# Side-chain swaps in a nanobody designed against a bacterial cupin

The target was a bacterial cupin with the sequence: MENFCKLADAMQFGAEKMKKTGLFETERLFCDVYCFEPGQSQSPHTHEGSDKIYFVVQGKGRFQIGDEGRELGEQEIAIAPSGQRHGVTNPGPERLVLLVFMAPKPSH

The starting nanobody, numbered sequentially along its chain, was: QVQLQESGGGLVQAGGSLRLSCAASGSNIYIDHGTWYRQAPGKQREWVATMFSDDAKYYASSVEGRFTLSRDNAKNTVYLQMNSLKPEDTAVYYCNLHINGVEYWGQGTQVTVSS

Co-folded model of the target and the binder:
């Protein structure tokens, strides 16, 4: 595992679906970059036993965490604690890039 | 099982209007958000507009001011009102709904704008 990376080098966008690209992974956590074209989303879901943090690198995202929806822009942060339903959509018109951490790694 | 029915497309003169509908059928329908895409022949699919359950609405710059999203929760339907239509709006329009956390796609409806 490399100890250093440039997030911009890992950014990849898919035409059909958002893309996740791994930056770091240990036995305790992973760190990914998520890239969304306008309108793409990660549908709401849950992770028992794991917390997920989103950091907005560029663009803006509409986040659903539990019962709350909120739009976040660059340098804003959200957490989805263990068991909380969460999802994110790129509402457009620009590309959305997120830095994502998850700890501990989800069991599935 | 959830199914989407798109309707409201057709042939219209430039400057005219159409209203597209995307109706969801099934049990326990809750629309988290809805998105319209379009695809012209030989081109990549293009994002048009997105609407969320709290009525937040977002539009591509090429359609902003001309297209309006709305919905009818009693009918589980999302609408796209298209005004001041141009020949470059000619495309197959696709509805994409996230319902109860699951993504569904419509079959597409043709919109043709003649000069």

All structures and outcomes were computed rather than measured, with each effect judged by comparing predicted interfaces.

## Trial 1: A to S at position 56

Put simply, swapping A to S at position 56, in the binder's CDR2, left predicted binding about where it was. Both alanine and serine only grazed target R62. The backbone of binder G101 gained a hydrogen bond to target S43 without evident benefit, and the starting design remained the incumbent, the best design so far.

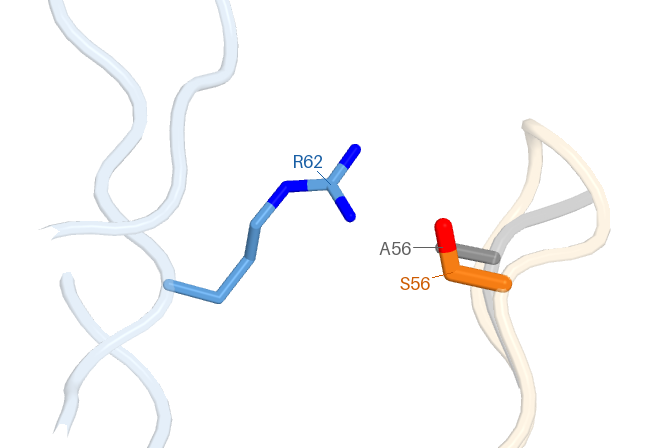
A to S at position 56 beside target R62, with the old side chain gray, the new one orange and the target blue. In every panel, a dashed line is a polar contact in that particular model; the text follows the consensus of the predictions, so the two can differ.

## Trial 2: F to H at position 52

According to the prediction, the variant with F to H at position 52, in CDR2, bound worse than the incumbent. The phenylalanine had rested against target R62, T89 and P91, whereas the histidine variant could not be placed reliably. A smaller, more polar ring probably suited this patch less well.

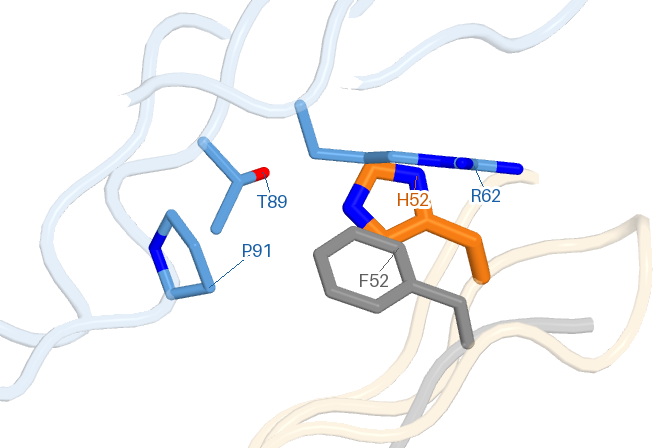
F to H at position 52, with target R62, T89 and P91.

## Trial 3: F to G at position 52

Set against the incumbent, F to G at position 52 gave weaker predicted binding. Glycine removed the ring that had covered target R62, T89 and P91, and no dependable binding geometry emerged. Together with the histidine result, this suggested a need for a broad nonpolar surface here.

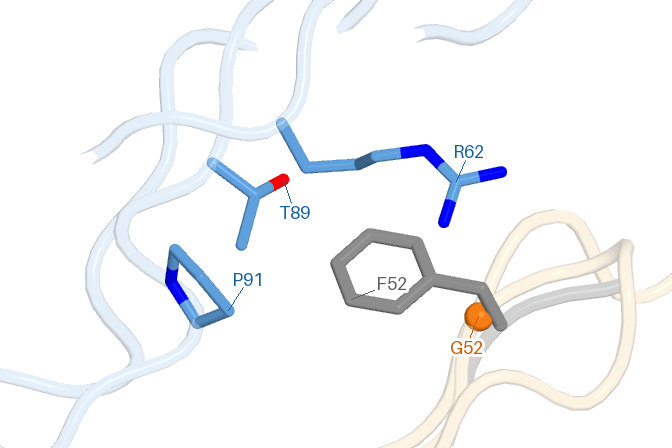
F to G at position 52, overlaid on the earlier design's pose, with target R62, T89 and P91.

## Trial 4: F to Y at position 52, H to W at 98, G to A at 101

In silico, combining F to Y at position 52 with the CDR3 swaps H to W at 98 and G to A at 101 lowered affinity relative to the incumbent. Beforehand, binder F52 had lain on its patch, H98 had hydrogen-bonded to target S43, and binder G101 had skimmed target S43, P44 and R85. The variant's placement was uncertain, and no single swap could be blamed.

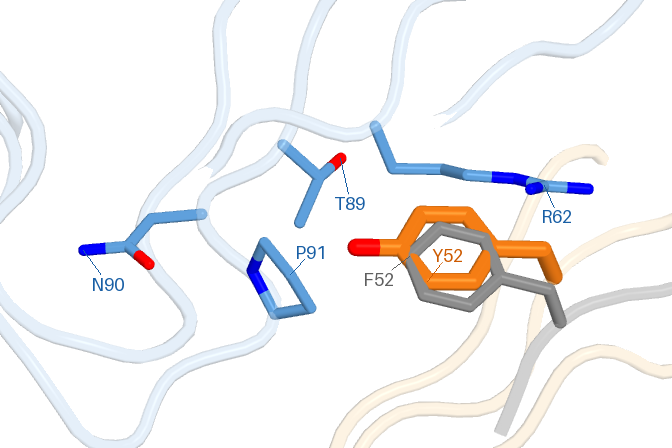
F to Y at position 52, with target R62, T89, N90 and P91.

## Trial 5: A to M at position 56

The binder with A to M at position 56 was predicted to be comparable to the incumbent, which stayed in place. Despite its length, methionine made only marginal contact with target R62, as alanine had. Extra reach alone apparently offered little.

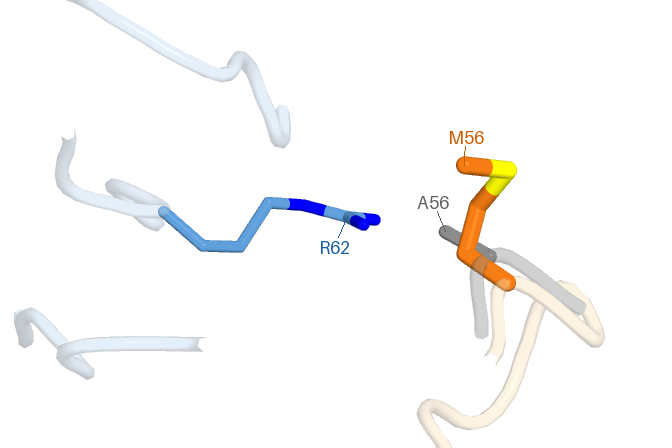
A to M at position 56, with target R62.

## Trial 6: F to H at position 52, Y to G at 58, G to P at 101

For F to H at position 52, Y to G at 58 and G to P at 101, the computed effect on binding was unfavorable. Besides F52, the binder gave up a CDR2 tyrosine that had hydrogen-bonded to target E71 and leaned on P91, while proline may have constrained CDR3. The new contacts could not be established. Histidine had already been detrimental alone, so the roles of the other swaps remained open.

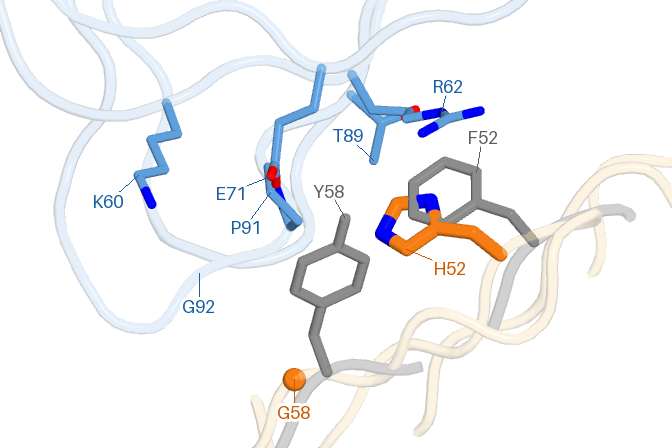
F to H at position 52 and Y to G at 58, with target K60, R62, E71, T89, P91 and G92.

## Trial 7: H to R at position 98

In plain terms, H to R at position 98 made the binder hold the target less tightly in the prediction. The CDR3 histidine had formed a hydrogen bond with target S43, and the arginine variant had no well-defined placement. Arginine can also donate hydrogen bonds, but its length or charge may have fitted poorly beside this target loop.

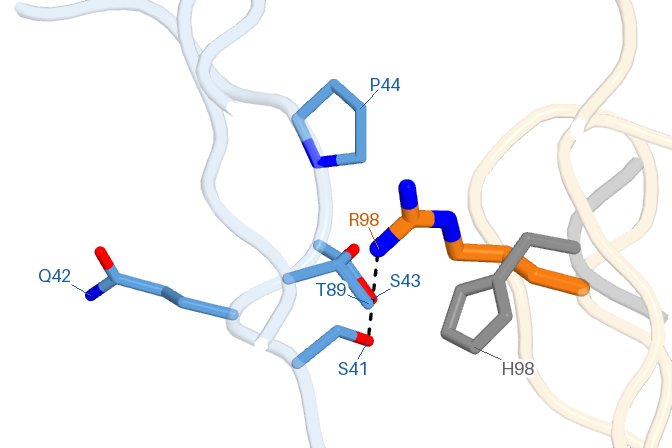
H to R at position 98, with target S41, Q42, S43, P44 and T89.

## Trial 8: T to Q at position 35, A to S at 56, Y to S at 58

As modelled, the variant with T to Q at position 35, A to S at 56 and Y to S at 58 bound better than the incumbent and replaced it. In CDR1, threonine had scarcely reached target G39, whereas the longer glutamine lay against it and hydrogen-bonded to its backbone. Binder S56 now hydrogen-bonded to target R62. At position 58, the tyrosine's bond to target E71 and packing against P91 gave way to hydrogen bonds with the backbone of P91 and G92.

These polar contacts plausibly explained the gain, but the credit belonged to the set, since S56 alone had made no difference.

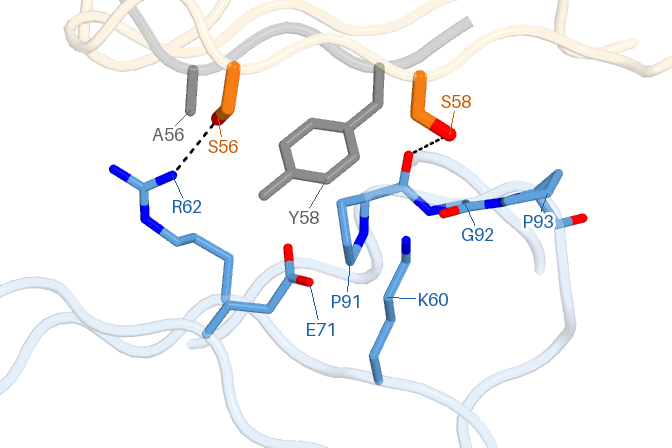
Y to S at position 58 and A to S at 56, with target K60, R62, E71, P91, G92 and P93.

## Trial 9: D to L at position 54

Compared with the new incumbent, D to L at position 54, in CDR2, gave far weaker predicted binding. The aspartate had formed a salt bridge with target R62, which nonpolar leucine could not supply. The variant lacked a trustworthy pose, suggesting that the charge pair helped anchor the loop.

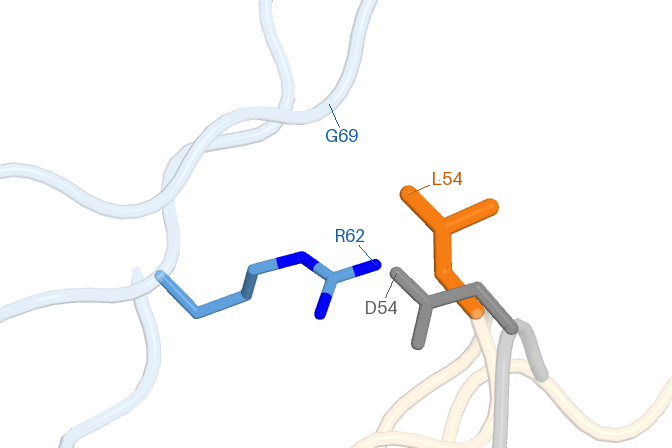
D to L at position 54, overlaid on the earlier design's pose, with target R62 and G69.

## Trial 10: G to D at position 101

In silico, G to D at position 101 improved affinity over the incumbent. The CDR3 glycine had only brushed target S43, P44 and R85. Aspartate settled against P44 and formed a salt bridge with R85, probably profiting from a positive charge that the binder had hardly used. The swap was carried forward.

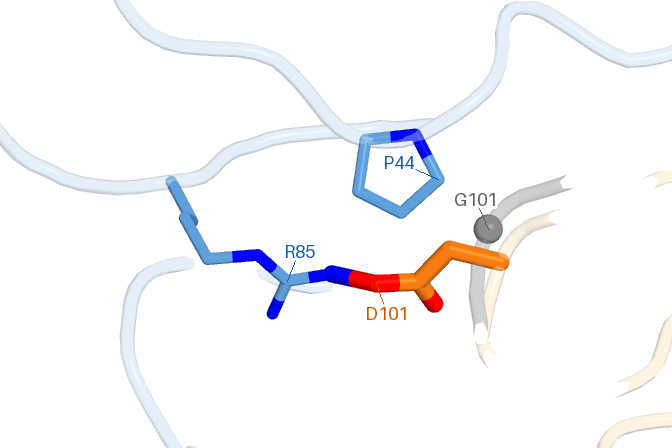
G to D at position 101, with target P44 and R85.

## Trial 11: D to N at position 54

With D to N at position 54, the nanobody was a far weaker predicted binder than the incumbent. Asparagine resembles aspartate in size and can form hydrogen bonds, but it lacks the charge for a salt bridge with target R62. That so conservative a swap left the complex unresolved pointed to the charge itself as the important feature.

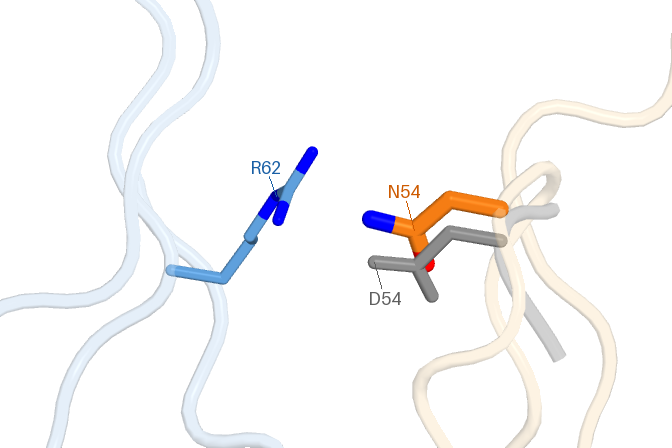
D to N at position 54, with target R62.

## Trial 12: T to I at position 50

The predicted effect of T to I at position 50, in CDR2, was favorable, and the variant became the incumbent. Threonine had made only glancing contact with target G39 and P91. Isoleucine packed against P91, whose nonpolar ring was a likely match for a hydrocarbon side chain. The gain came even though binder H33 stopped packing against target T89.

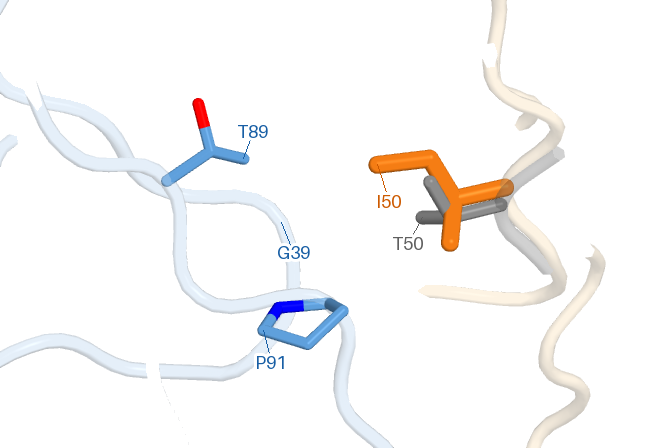
T to I at position 50, with target G39, T89 and P91.

## Trial 13: Q to N at position 35, S to L at 56, S to T at 58

Put simply, Q to N at position 35, S to L at 56 and S to T at 58 left the predicted grip much as before, and the incumbent stood. Binder N35 preserved glutamine's contacts with target G39, while L56 traded the hydrogen bond to target R62 for packing. Binder T58 kept the backbone bond to target P91, lost that to G92, and rested on G92 and P93. Elsewhere, binder H33 regained its packing against target T89, and framework W47 lost its own against target G92. These exchanges may have roughly cancelled.

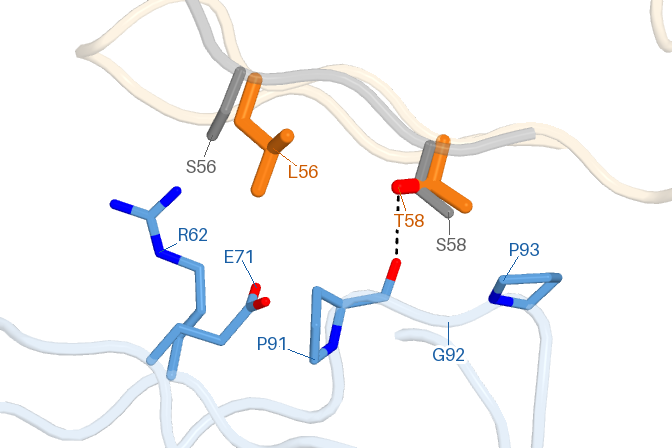
S to T at position 58 and S to L at 56, with target R62, E71, P91, G92 and P93.

## Trial 14: I to L at position 50, S to P at 56, S to P at 58

According to the prediction, the variant with I to L at position 50 and S to P at both 56 and 58 bound far worse than the incumbent. Binder I50 had pressed on target P91, and the serines had hydrogen-bonded to target R62 and the P91–G92 backbone. No credible arrangement replaced these contacts. The prolines lacked hydroxyls and may have distorted CDR2, although their effect could not be separated from leucine's.

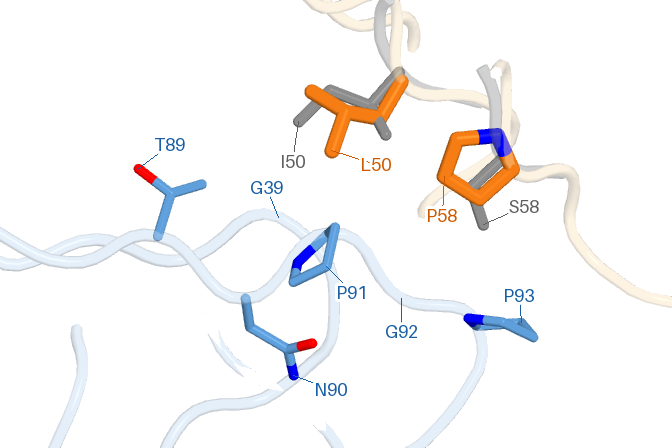
I to L at position 50 and S to P at 58, overlaid on the earlier design's pose, with target G39 and T89 through P93.

## Trial 15: D to G at position 54

Relative to the incumbent, D to G at position 54 gave much weaker computed binding. With no side chain here to pair with target R62, the binder could not be positioned with confidence. Leucine, asparagine and glycine differ widely in shape and flexibility, so their shared lack of negative charge was the simplest explanation.

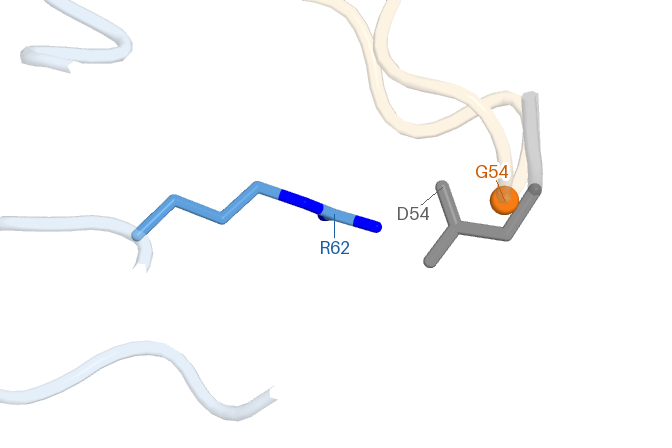
D to G at position 54, overlaid on the earlier design's pose, with target R62.

## Trial 16: H to L at position 33

In silico, H to L at position 33, in CDR1, left affinity on par with the incumbent, and the swap was not kept. The histidine had hydrogen-bonded to target T89 in the starting design, but by now it only grazed that residue, as did leucine. The position seemed to have become peripheral.

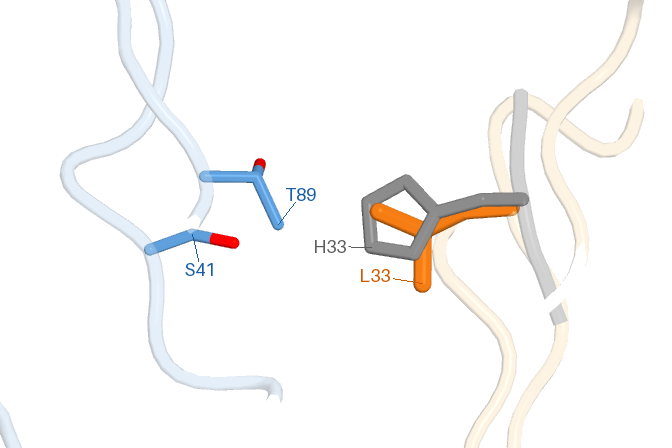
H to L at position 33, with target S41 and T89.

## Trial 17: Q to I at position 35, S to M at 56, S to R at 58

The design with Q to I at position 35, S to M at 56 and S to R at 58 was a weaker predicted binder than the incumbent. The new side chains lay against target G39, R62 and P91 respectively, but the hydrogen bonds to G39, R62, P91 and G92 were gone. A salt bridge from binder R58 to target E71 apparently did not compensate, though the cost of each swap was unknown.

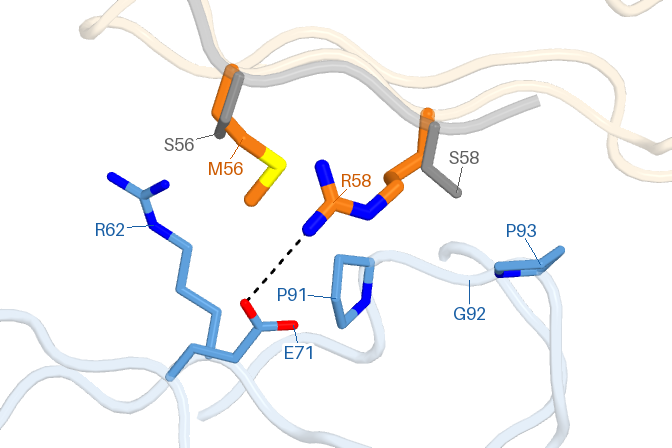
S to R at position 58 and S to M at 56, with target R62, E71, P91, G92 and P93.

## The final design and the target's preferences

The best design came from trial 12 and was predicted to bind far better than the start. It carried T to Q at position 35, T to I at 50, A to S at 56, Y to S at 58 and G to D at 101.

Its sequence was: QVQLQESGGGLVQAGGSLRLSCAASGSNIYIDHGQWYRQAPGKQREWVAIMFSDDSKSYASSVEGRFTLSRDNAKNTVYLQMNSLKPEDTAVYYCNLHINDVEYWGQGTQVTVSS

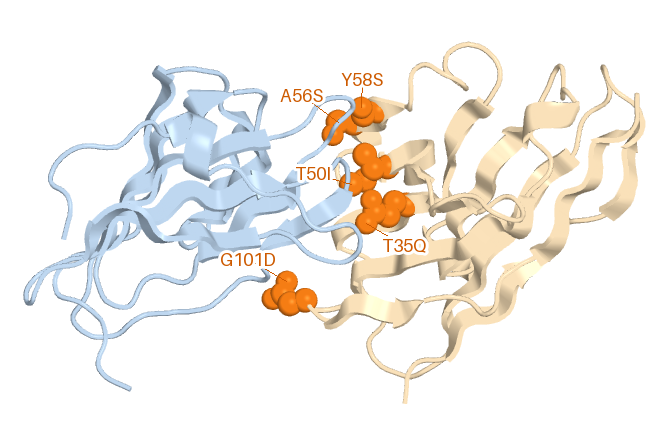
The whole final complex, with the target pale blue, the binder pale orange and the side chains that differ from the start as orange spheres.

The predictions favored acidic side chains opposite the target's arginines, with binder D54 facing R62 and binder D101 facing R85. They also favored nonpolar cover for the region around target P91, supplied by binder F52 and I50. In the framework, W47 lay against target P38, G92 and P93, and R45 paired with target E16, although neither was varied.

At binder positions 35, 56 and 58, the favored set was polar: an amide reaching the backbone of target G39, and small hydroxyl side chains meeting target R62 and the P91–G92 backbone. This evidence came from combined swaps, and a set of asparagine, leucine and threonine did about as well, so a hydrogen bond at 56 appeared dispensable.

The predictions argued most strongly against removing the charge at 54 and against the combination that put prolines at 56 and 58. They also disfavored histidine or glycine at 52, arginine at 98 in the starting design, and jointly replacing the hydrogen-bonding residues at 35, 56 and 58 with bulky side chains that lost those bonds.